Changing an antibody Fv against a bacterial spore protein

The target is an alpha/beta-type small acid-soluble spore protein from a Bacillota bacterium: MAKGRHVYPKARAAMERFKEEVADEMGLLDKANSIGWDNMTTKEAGLVGGEMVRRLIKKAEKDLET

The starting Fv, with its heavy (H:) and light (L:) chains each numbered sequentially, is: VH: EVQLQQSGAELVKPGASVKLSCTASGFDFTILSIHWVKQRPEKGLEWIGRIAPRFGNIKYDPKFQDKATITADTSSNTAYLQLSSLTSEDTAVYYCAGELFVGFDYWGQGTTLTVSS VL: DIQMTQSPASLSASVGETVTITCRASGNIGNYLAWYQQKQGKSPQLLVYNADTLEDGVPSRFSGSGSGTQYSLKINSLQPEDFGSYYCQHDIGGLPTFGGGTKLEIK

In silico complex, binder last:
């Protein structure tokens, strides 16, 4: 059965959880929760985002293996 | 292919310590969070803690904080679980698990630890 | 600490039947919920993450649902290979907690 479109994207929810995990591993999550993600420095946000991208590439490679 | 290979079964005496290992092959170990999970038949699965090997960040369930020590050696793609002051309650199968995205995507085969007087 | 109550503890069903396993949390876990399958003598395998998203390679007869404190795993048209144990897990606050498990026996 084809899945319908959500009002609320499922991928966004999973990405928010993933971002929190990566930030926690980097020691940045407590700061992000305290001051808000919008108030993190560009460097801090870039470091979290860069690590997320690195891992997503590896997940995509895994998902394509047959 | 990504694999987590765990060390062999251990038979140890009460009061001793043991160090279990979990070695990743197939990719760079530092892209995973490595989790340790205890399984006793009547208790199901219990999360012990995790290490983020790239950053060295470690987190424990409070129940295991005085029992377990988690470490990693990124040069050998190996995580370790050390258990101290062993009792019969520590007899279990211990799994390592890797988390790449969300959820534990990769699992080792398990190591059986038997603590016997 | 948020407790997980999984039910039923065991269940028998025939090939082709549809079954549902449930987990209830003692507090809101924000859809940070996963389901694992463990076949006898094997390691657990991830089936569902984020409450309702299937891990790649998992058959579409599996589906997760729920929100807040109540979550379910549904298995449509059971196959012989679905025999085993199933565990839910939340990871709210970065402190994963497993449910007590459900042993599924196929008649």
């Amino acid at each position: 059965m084809a899945k319908g479109r959500h009002v609320y994207p499922k991928a966004r929810a999973a990405m928010e959880r993933f971002k929190e995990e990566v930030a926690d591993e980097m020691g940045l999550l407590d700061k992000a929760n305290s001051i808000g993600w919008d108030n993190m420095t560009t460097k801090e946000a870039g470091l979290v985002g860069g690590e997320m991208v690195r891992r997503l590439i590896k997940k995509a490679e895994k998902d394509l293996e047959t | 292919e990504v694999q987590l290979q765990q060390s062999g079964a251990e038979l140890v005496k009460p009061g001793a310590s043991v160090k279990l290992s979990c070695t990743a092959s197939g990719f760079d170990f530092t892209i995973l969070s490595i989790h340790w999970v205890k399984q006793r038949p009547e208790k199901g699965l219990e999360w012990i803690g995790r290490i983020a090997p790239r950053f060295g960040n470690i987190k424990y369930d409070p129940k295991f904080q005085d029992k377990a020590t988690i470490t990693a050696d990124t040069s050998s793609n190996t995580a370790y679980l050390q258990l101290s002051s062993l009792t019969s309650e520590d007899t279990a199968v211990y799994y390592c698990a890797g988390e790449l995205f969300v959820g534990f995507d990769y699992w080792g085969q398990g190591t059986t630890l038997t603590v016997s007087s | 600490d948020i407790q997980m109550t999984q039910s039923p503890a065991s269940l028998s069903a025939s090939v082709g039947e549809t079954v549902t396993i449930t987990c209830r949390a003692s507090g809101n876990i924000g859809n940070y919920l996963a389901w694992y399958q463990q076949k006898q003598g094997k390691s657990p395998q991830l089936l569902v993450y984020n409450a309702d998203t299937l891990e790649d390679g998992v058959p579409s007869r599996f589906s997760g649902s729920g929100s807040g404190t109540q979550y379910s795993l549904k298995i449509n048209s059971l196959q012989p290979e679905d025999f085993g144990s199933y565990y839910c897990q939340h990871d709210i606050g970065g402190l994963p907690t497993f449910g007590g498990g459900t042993k599924l026996e196929i008649k």

Every structure and effect on binding described here is a computed prediction, not a measurement.

If the binder carries H:N57K/L:Y32I, is its binding predicted to get stronger? No, it is predicted to weaken. In the starting design, H:N57 in CDR-H2 rests against target E25, while L:Y32 in CDR-L1 lies against target R17 and hydrogen-bonds to E20. Isoleucine cannot make that bond, which may contribute, but the variant cannot be placed reliably on the target, and neither change can be blamed alone. The starting design stays.

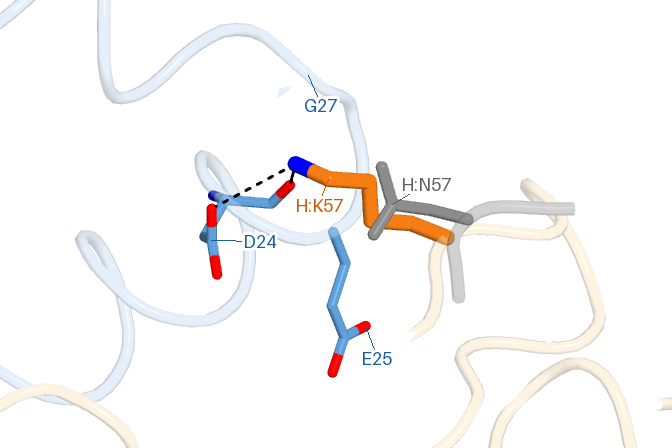
H:N57K near target D24, E25 and G27, with the old side chain gray, the new one orange and target residues blue. Only one of the repeated predictions is pictured each time, with dashes for its possible hydrogen bonds; a bond that most other predictions lack is treated as absent in the text.

Is the H:R54S/H:F55D variant expected to bind less or more avidly than the starting design? Far less avidly. In CDR-H2, H:R54 forms a salt bridge with target E51, and H:F55 nestles against target E25, M26 and E51. The variant's placement is uncertain, but removing a positive charge and swapping an aromatic ring for a carboxylate plausibly suits this acidic, partly nonpolar patch poorly. Both changes are dropped.

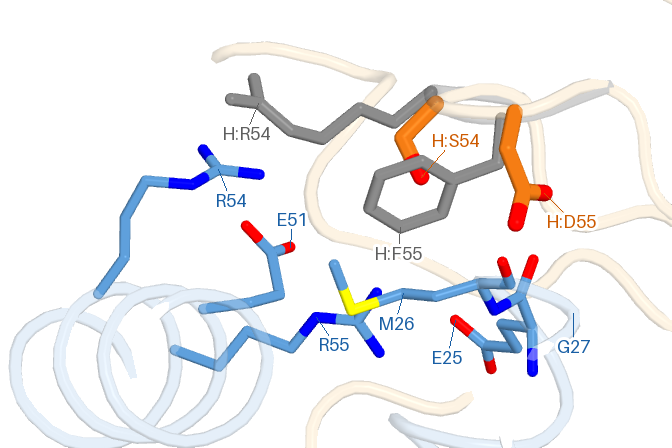
H:R54S/H:F55D laid onto the earlier design's pose, near target E25, M26, E51 and R54.

Is H:Y106L predicted to enhance affinity, reduce it or leave it alone? It comes out roughly neutral. The tyrosine in CDR-H3 leans on target K62, whereas leucine finds no lasting partner. That contact appears dispensable, though with nothing gained the tyrosine stays.

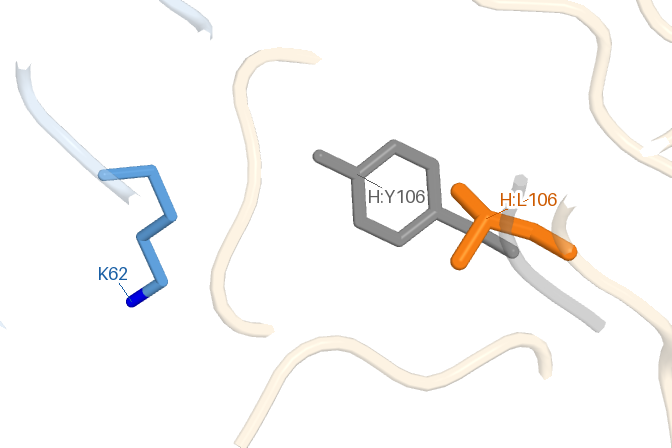
H:Y106L beside target K10's fellow lysine K62.

Would L:D52N strengthen the modelled binding? No, it stays about the same. L:D52 in CDR-L2 touches target K10 and forms a salt bridge with it. Asparagine loses the charge pairing but stays in contact and makes a hydrogen bond involving the backbone, so the negative charge seems unnecessary. The change is not kept.

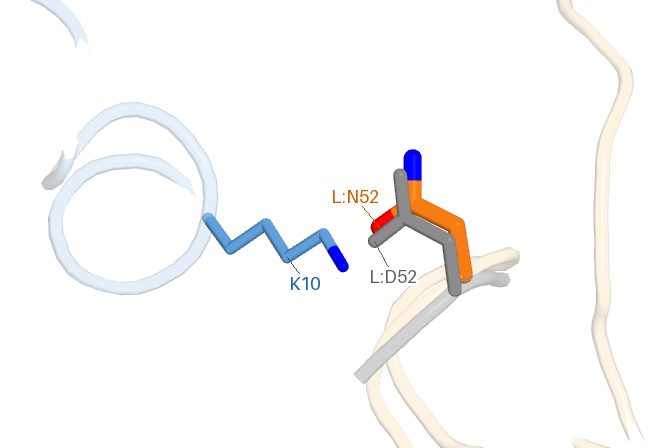
L:D52N beside target K10.

Is H:R54K/L:P96R predicted to bind less or more avidly than the starting design? More avidly. Lysine at H:54 keeps the salt bridge to target E51 and, though still near target R54, no longer presses against it. In CDR-L3, proline has no regular partner, but L:R96 pairs with target E21 despite the nearby positive charge of R17.

Elsewhere, H:R50 gains a salt bridge to target E21 and H:D28 gains one to target R54, while H:V102 loses touch with target F18. Better charge matching around E21 is a plausible explanation, although the two changes are not tested separately. Both are carried forward in the best design so far.

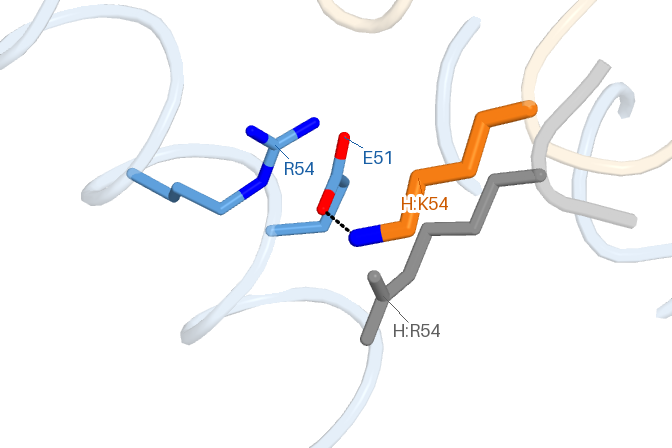
H:R54K beside target E51 and R54.

How would you classify the predicted effect of L:D52L on affinity? About neutral. In the best design so far, L:D52 touches target K10 without a salt bridge. Leucine gives up that contact, while H:V102 regains target F18. Together with the asparagine result, this suggests that L:52 contributes little. The aspartate remains.

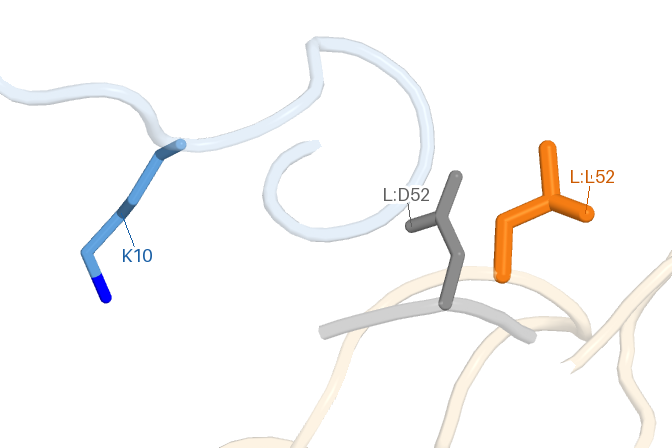
L:D52L beside target K10.

With H:R50Y, is binding expected to get stronger? No, it is expected to weaken. H:R50 in CDR-H2 forms salt bridges with both E21 and D24 of the target. Tyrosine hydrogen-bonds to D24 and lies against E25, but a neutral side chain probably cannot replace a positive charge in this acidic cluster. Arginine is retained.

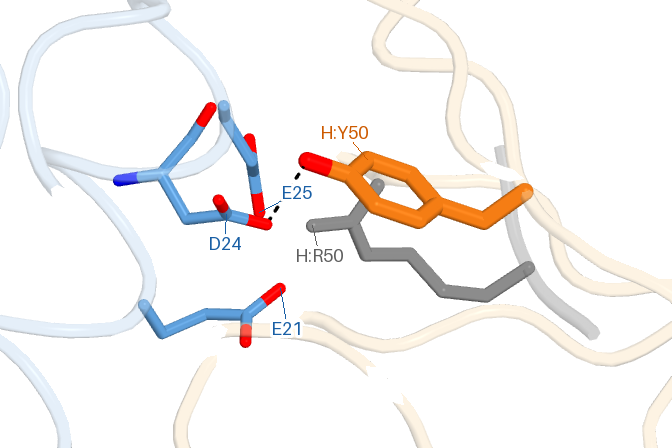
H:R50Y among target E21, D24 and E25.

Does L:Y32F bind less or more avidly than the best design so far in the prediction? About equally avidly. Removing the hydroxyl loses the hydrogen bond to target E20, while the ring stays against R17 and also meets A13. H:D105 and L:E55 gain salt bridges to target K59. Either the hydroxyl matters little or the new contacts offset its loss. The change is set aside.

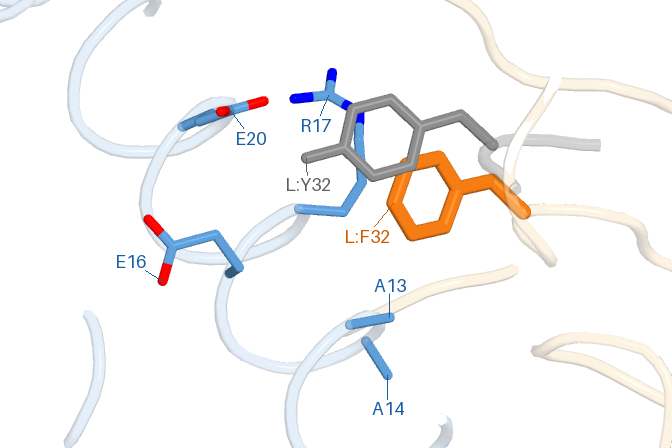
L:Y32F near target A13, R17 and E20.

Is L:Y32R expected to be affinity-enhancing, affinity-reducing or neutral? Affinity-enhancing. Arginine preserves the contact with target R17 and turns the hydrogen bond to E20 into a salt bridge. L:D91 also no longer sits close to the like charge of target E21. Since phenylalanine makes little difference here, the gain probably comes from pairing a charge with E20, even with R17 nearby. This variant becomes the best design so far.

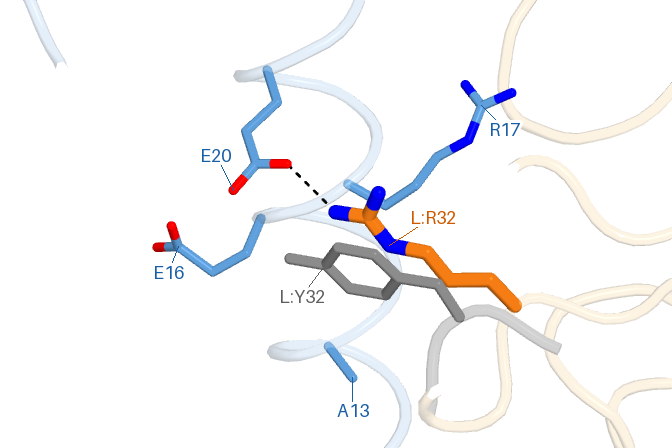
L:Y32R near target R17 and E20.

If the binder also carries H:I31Y, does its predicted binding get stronger? Yes, it does. In CDR-H1, isoleucine touches target R54, R55 and K58, while tyrosine touches only R54 and K58. The salt bridge from H:D28 to target R54 also disappears, as does the contact of L:D56 with target D63. The contacts alone do not explain the gain, though an aromatic face may suit these long, positively charged side chains. The change is carried forward.

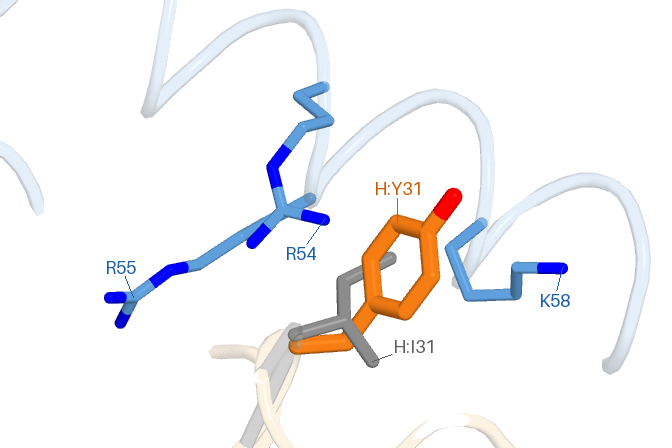
H:I31Y beside target R54, R55 and K58.

Is H:T30E modelled as binding less or more avidly than the best design so far? Far less avidly. H:T30 in CDR-H1 makes a backbone hydrogen bond with target R54. With glutamate that bond is gone, and the side chain only grazes target E51. L:N50 also loses its hydrogen bond to the backbone of target K10. A longer, negative side chain near E51 may unsettle the loop's fit. Threonine stays.

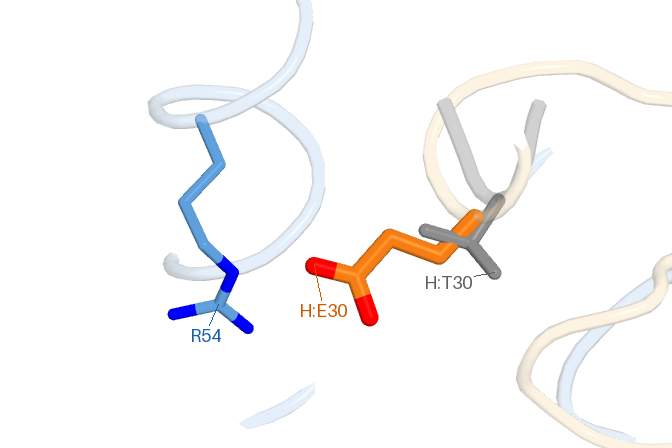
H:T30E beside target R54.

Which way does L:D91V/L:R96K move the predicted affinity? Neither way to any clear degree. In CDR-L3, valine replaces the salt bridge from L:D91 to target R17 with simple contact, while lysine at L:96 preserves the bridge to E21. H:E99 loses its bridge to target R17, and H:R50 trades its bridge to E21 for contacts with E25 and the D24 backbone. These charge pairs seem able to rearrange at little net cost. Neither change is kept.

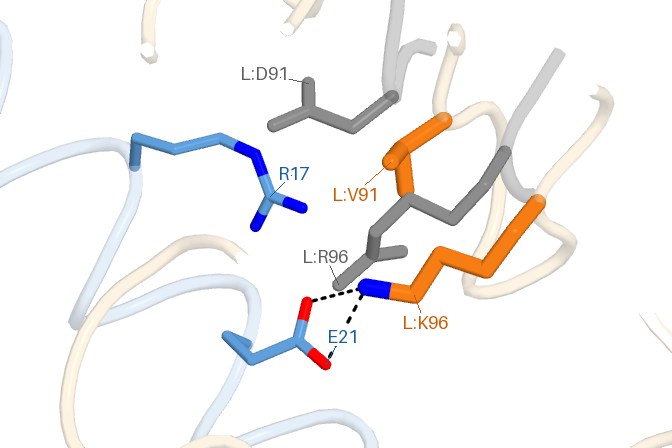
L:D91V/L:R96K near target R17 and E21.

Would H:V102L be expected to tighten binding? No, it stays about the same. Valine in CDR-H3 touches target R17, and the larger leucine reaches A14 and F18 as well. However, neighbouring H:F101 loses target A14, so leucine may partly be taking over an existing contact. New salt bridges from H:D105 and L:E55 to target K59 bring no net gain either. Valine remains.

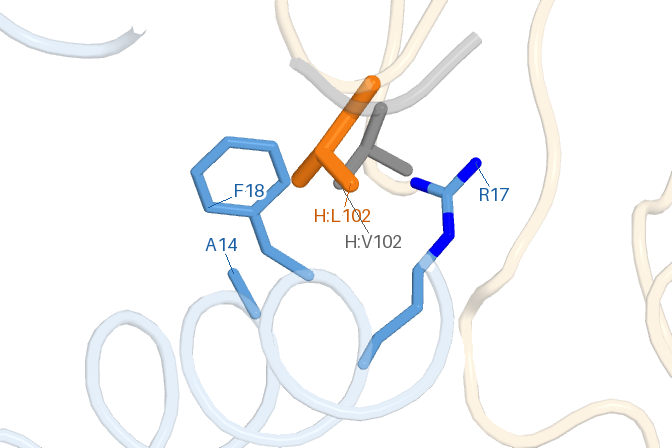
H:V102L among target A14, R17 and F18.

Is H:S33N predicted to bind less or more avidly than the best design so far? Less avidly. Serine in CDR-H1 hydrogen-bonds to target E25, and asparagine bonds to both E21 and E25. Yet H:E99 loses its salt bridge to target R17, and L:N50 its bond to the K10 backbone. Other variants lose these without harm, so the cause is unclear, though the larger side chain may crowd the site. Serine is retained.

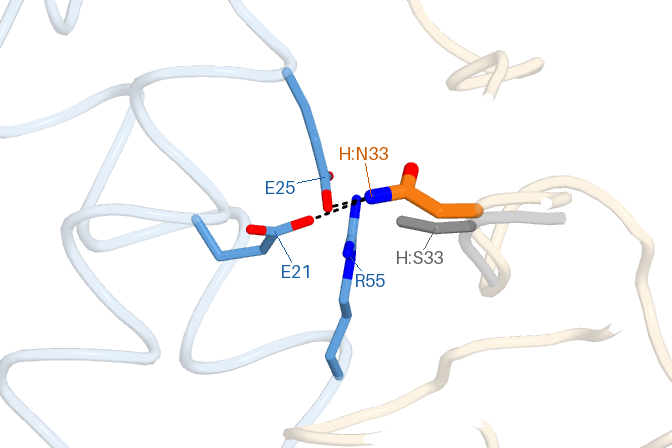
H:S33N near target E21, E25 and R55.

Does H:Y31F/L:D56E count as enhancing, reducing or neutral for computed affinity? Roughly neutral. Phenylalanine lies against target R54 and K58 just as tyrosine does, suggesting that the ring matters more than its hydroxyl. In CDR-L2, glutamate at L:56 leaves a negative charge near target D63, as aspartate does. H:F101 loses touch with target A14. Neither change is adopted.

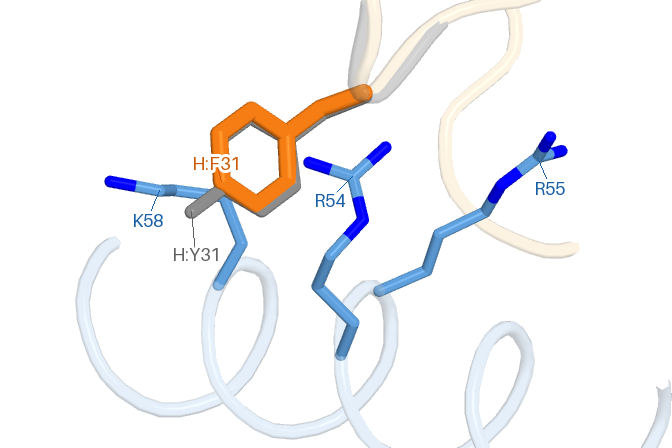
H:Y31F beside target R54, R55 and K58.

The best design overall carries H:I31Y/H:R54K/L:Y32R/L:P96R. It is predicted to bind far better than the starting design, with a confidently modelled interface. Its sequence is: VH: EVQLQQSGAELVKPGASVKLSCTASGFDFTYLSIHWVKQRPEKGLEWIGRIAPKFGNIKYDPKFQDKATITADTSSNTAYLQLSSLTSEDTAVYYCAGELFVGFDYWGQGTTLTVSS VL: DIQMTQSPASLSASVGETVTITCRASGNIGNRLAWYQQKQGKSPQLLVYNADTLEDGVPSRFSGSGSGTQYSLKINSLQPEDFGSYYCQHDIGGLRTFGGGTKLEIK

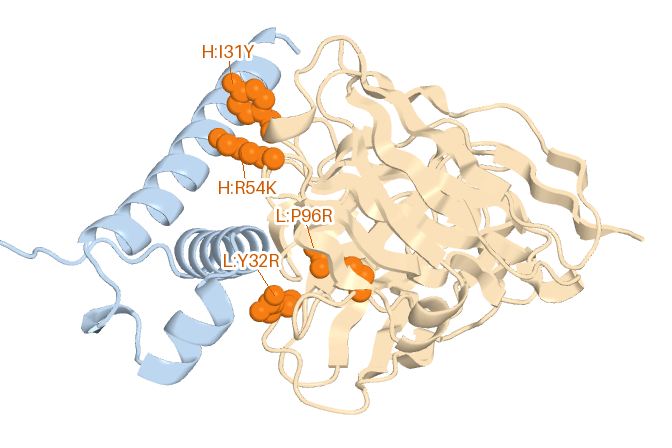
The whole final complex, with the target pale blue, the binder pale orange and the side chains that differ from the start as orange spheres.

Against this target, the predictions favor positive side chains facing its acidic residues: arginine at L:32 for E20, at H:50 for E21 and D24, and arginine or possibly lysine at L:96 for E21. H:K59 also pairs with target D24, and H:K54 with target E51. An aromatic ring at H:31 is favored against target R54 and K58, along with small polar residues nearby, threonine at H:30 and serine at H:33.

Nonpolar contact comes from H:F55 against target E25, M26 and E51, from H:L100 against R55, K58 and K59, and from H:F101 against A14, M15, F18, L56 and K59. The latter two are never varied, so their importance is inferred from the structure alone. Changes at L:52, H:102 and H:106 make little predicted difference.

The predictions argue against glutamate at H:30, asparagine at H:33 and trading away the charge at H:50. They also disfavor the pairs H:R54S/H:F55D and H:N57K/L:Y32I, without separating their members. Extra contacts alone are a poor guide, and suiting each side chain's charge and size to its patch of the target appears to matter more.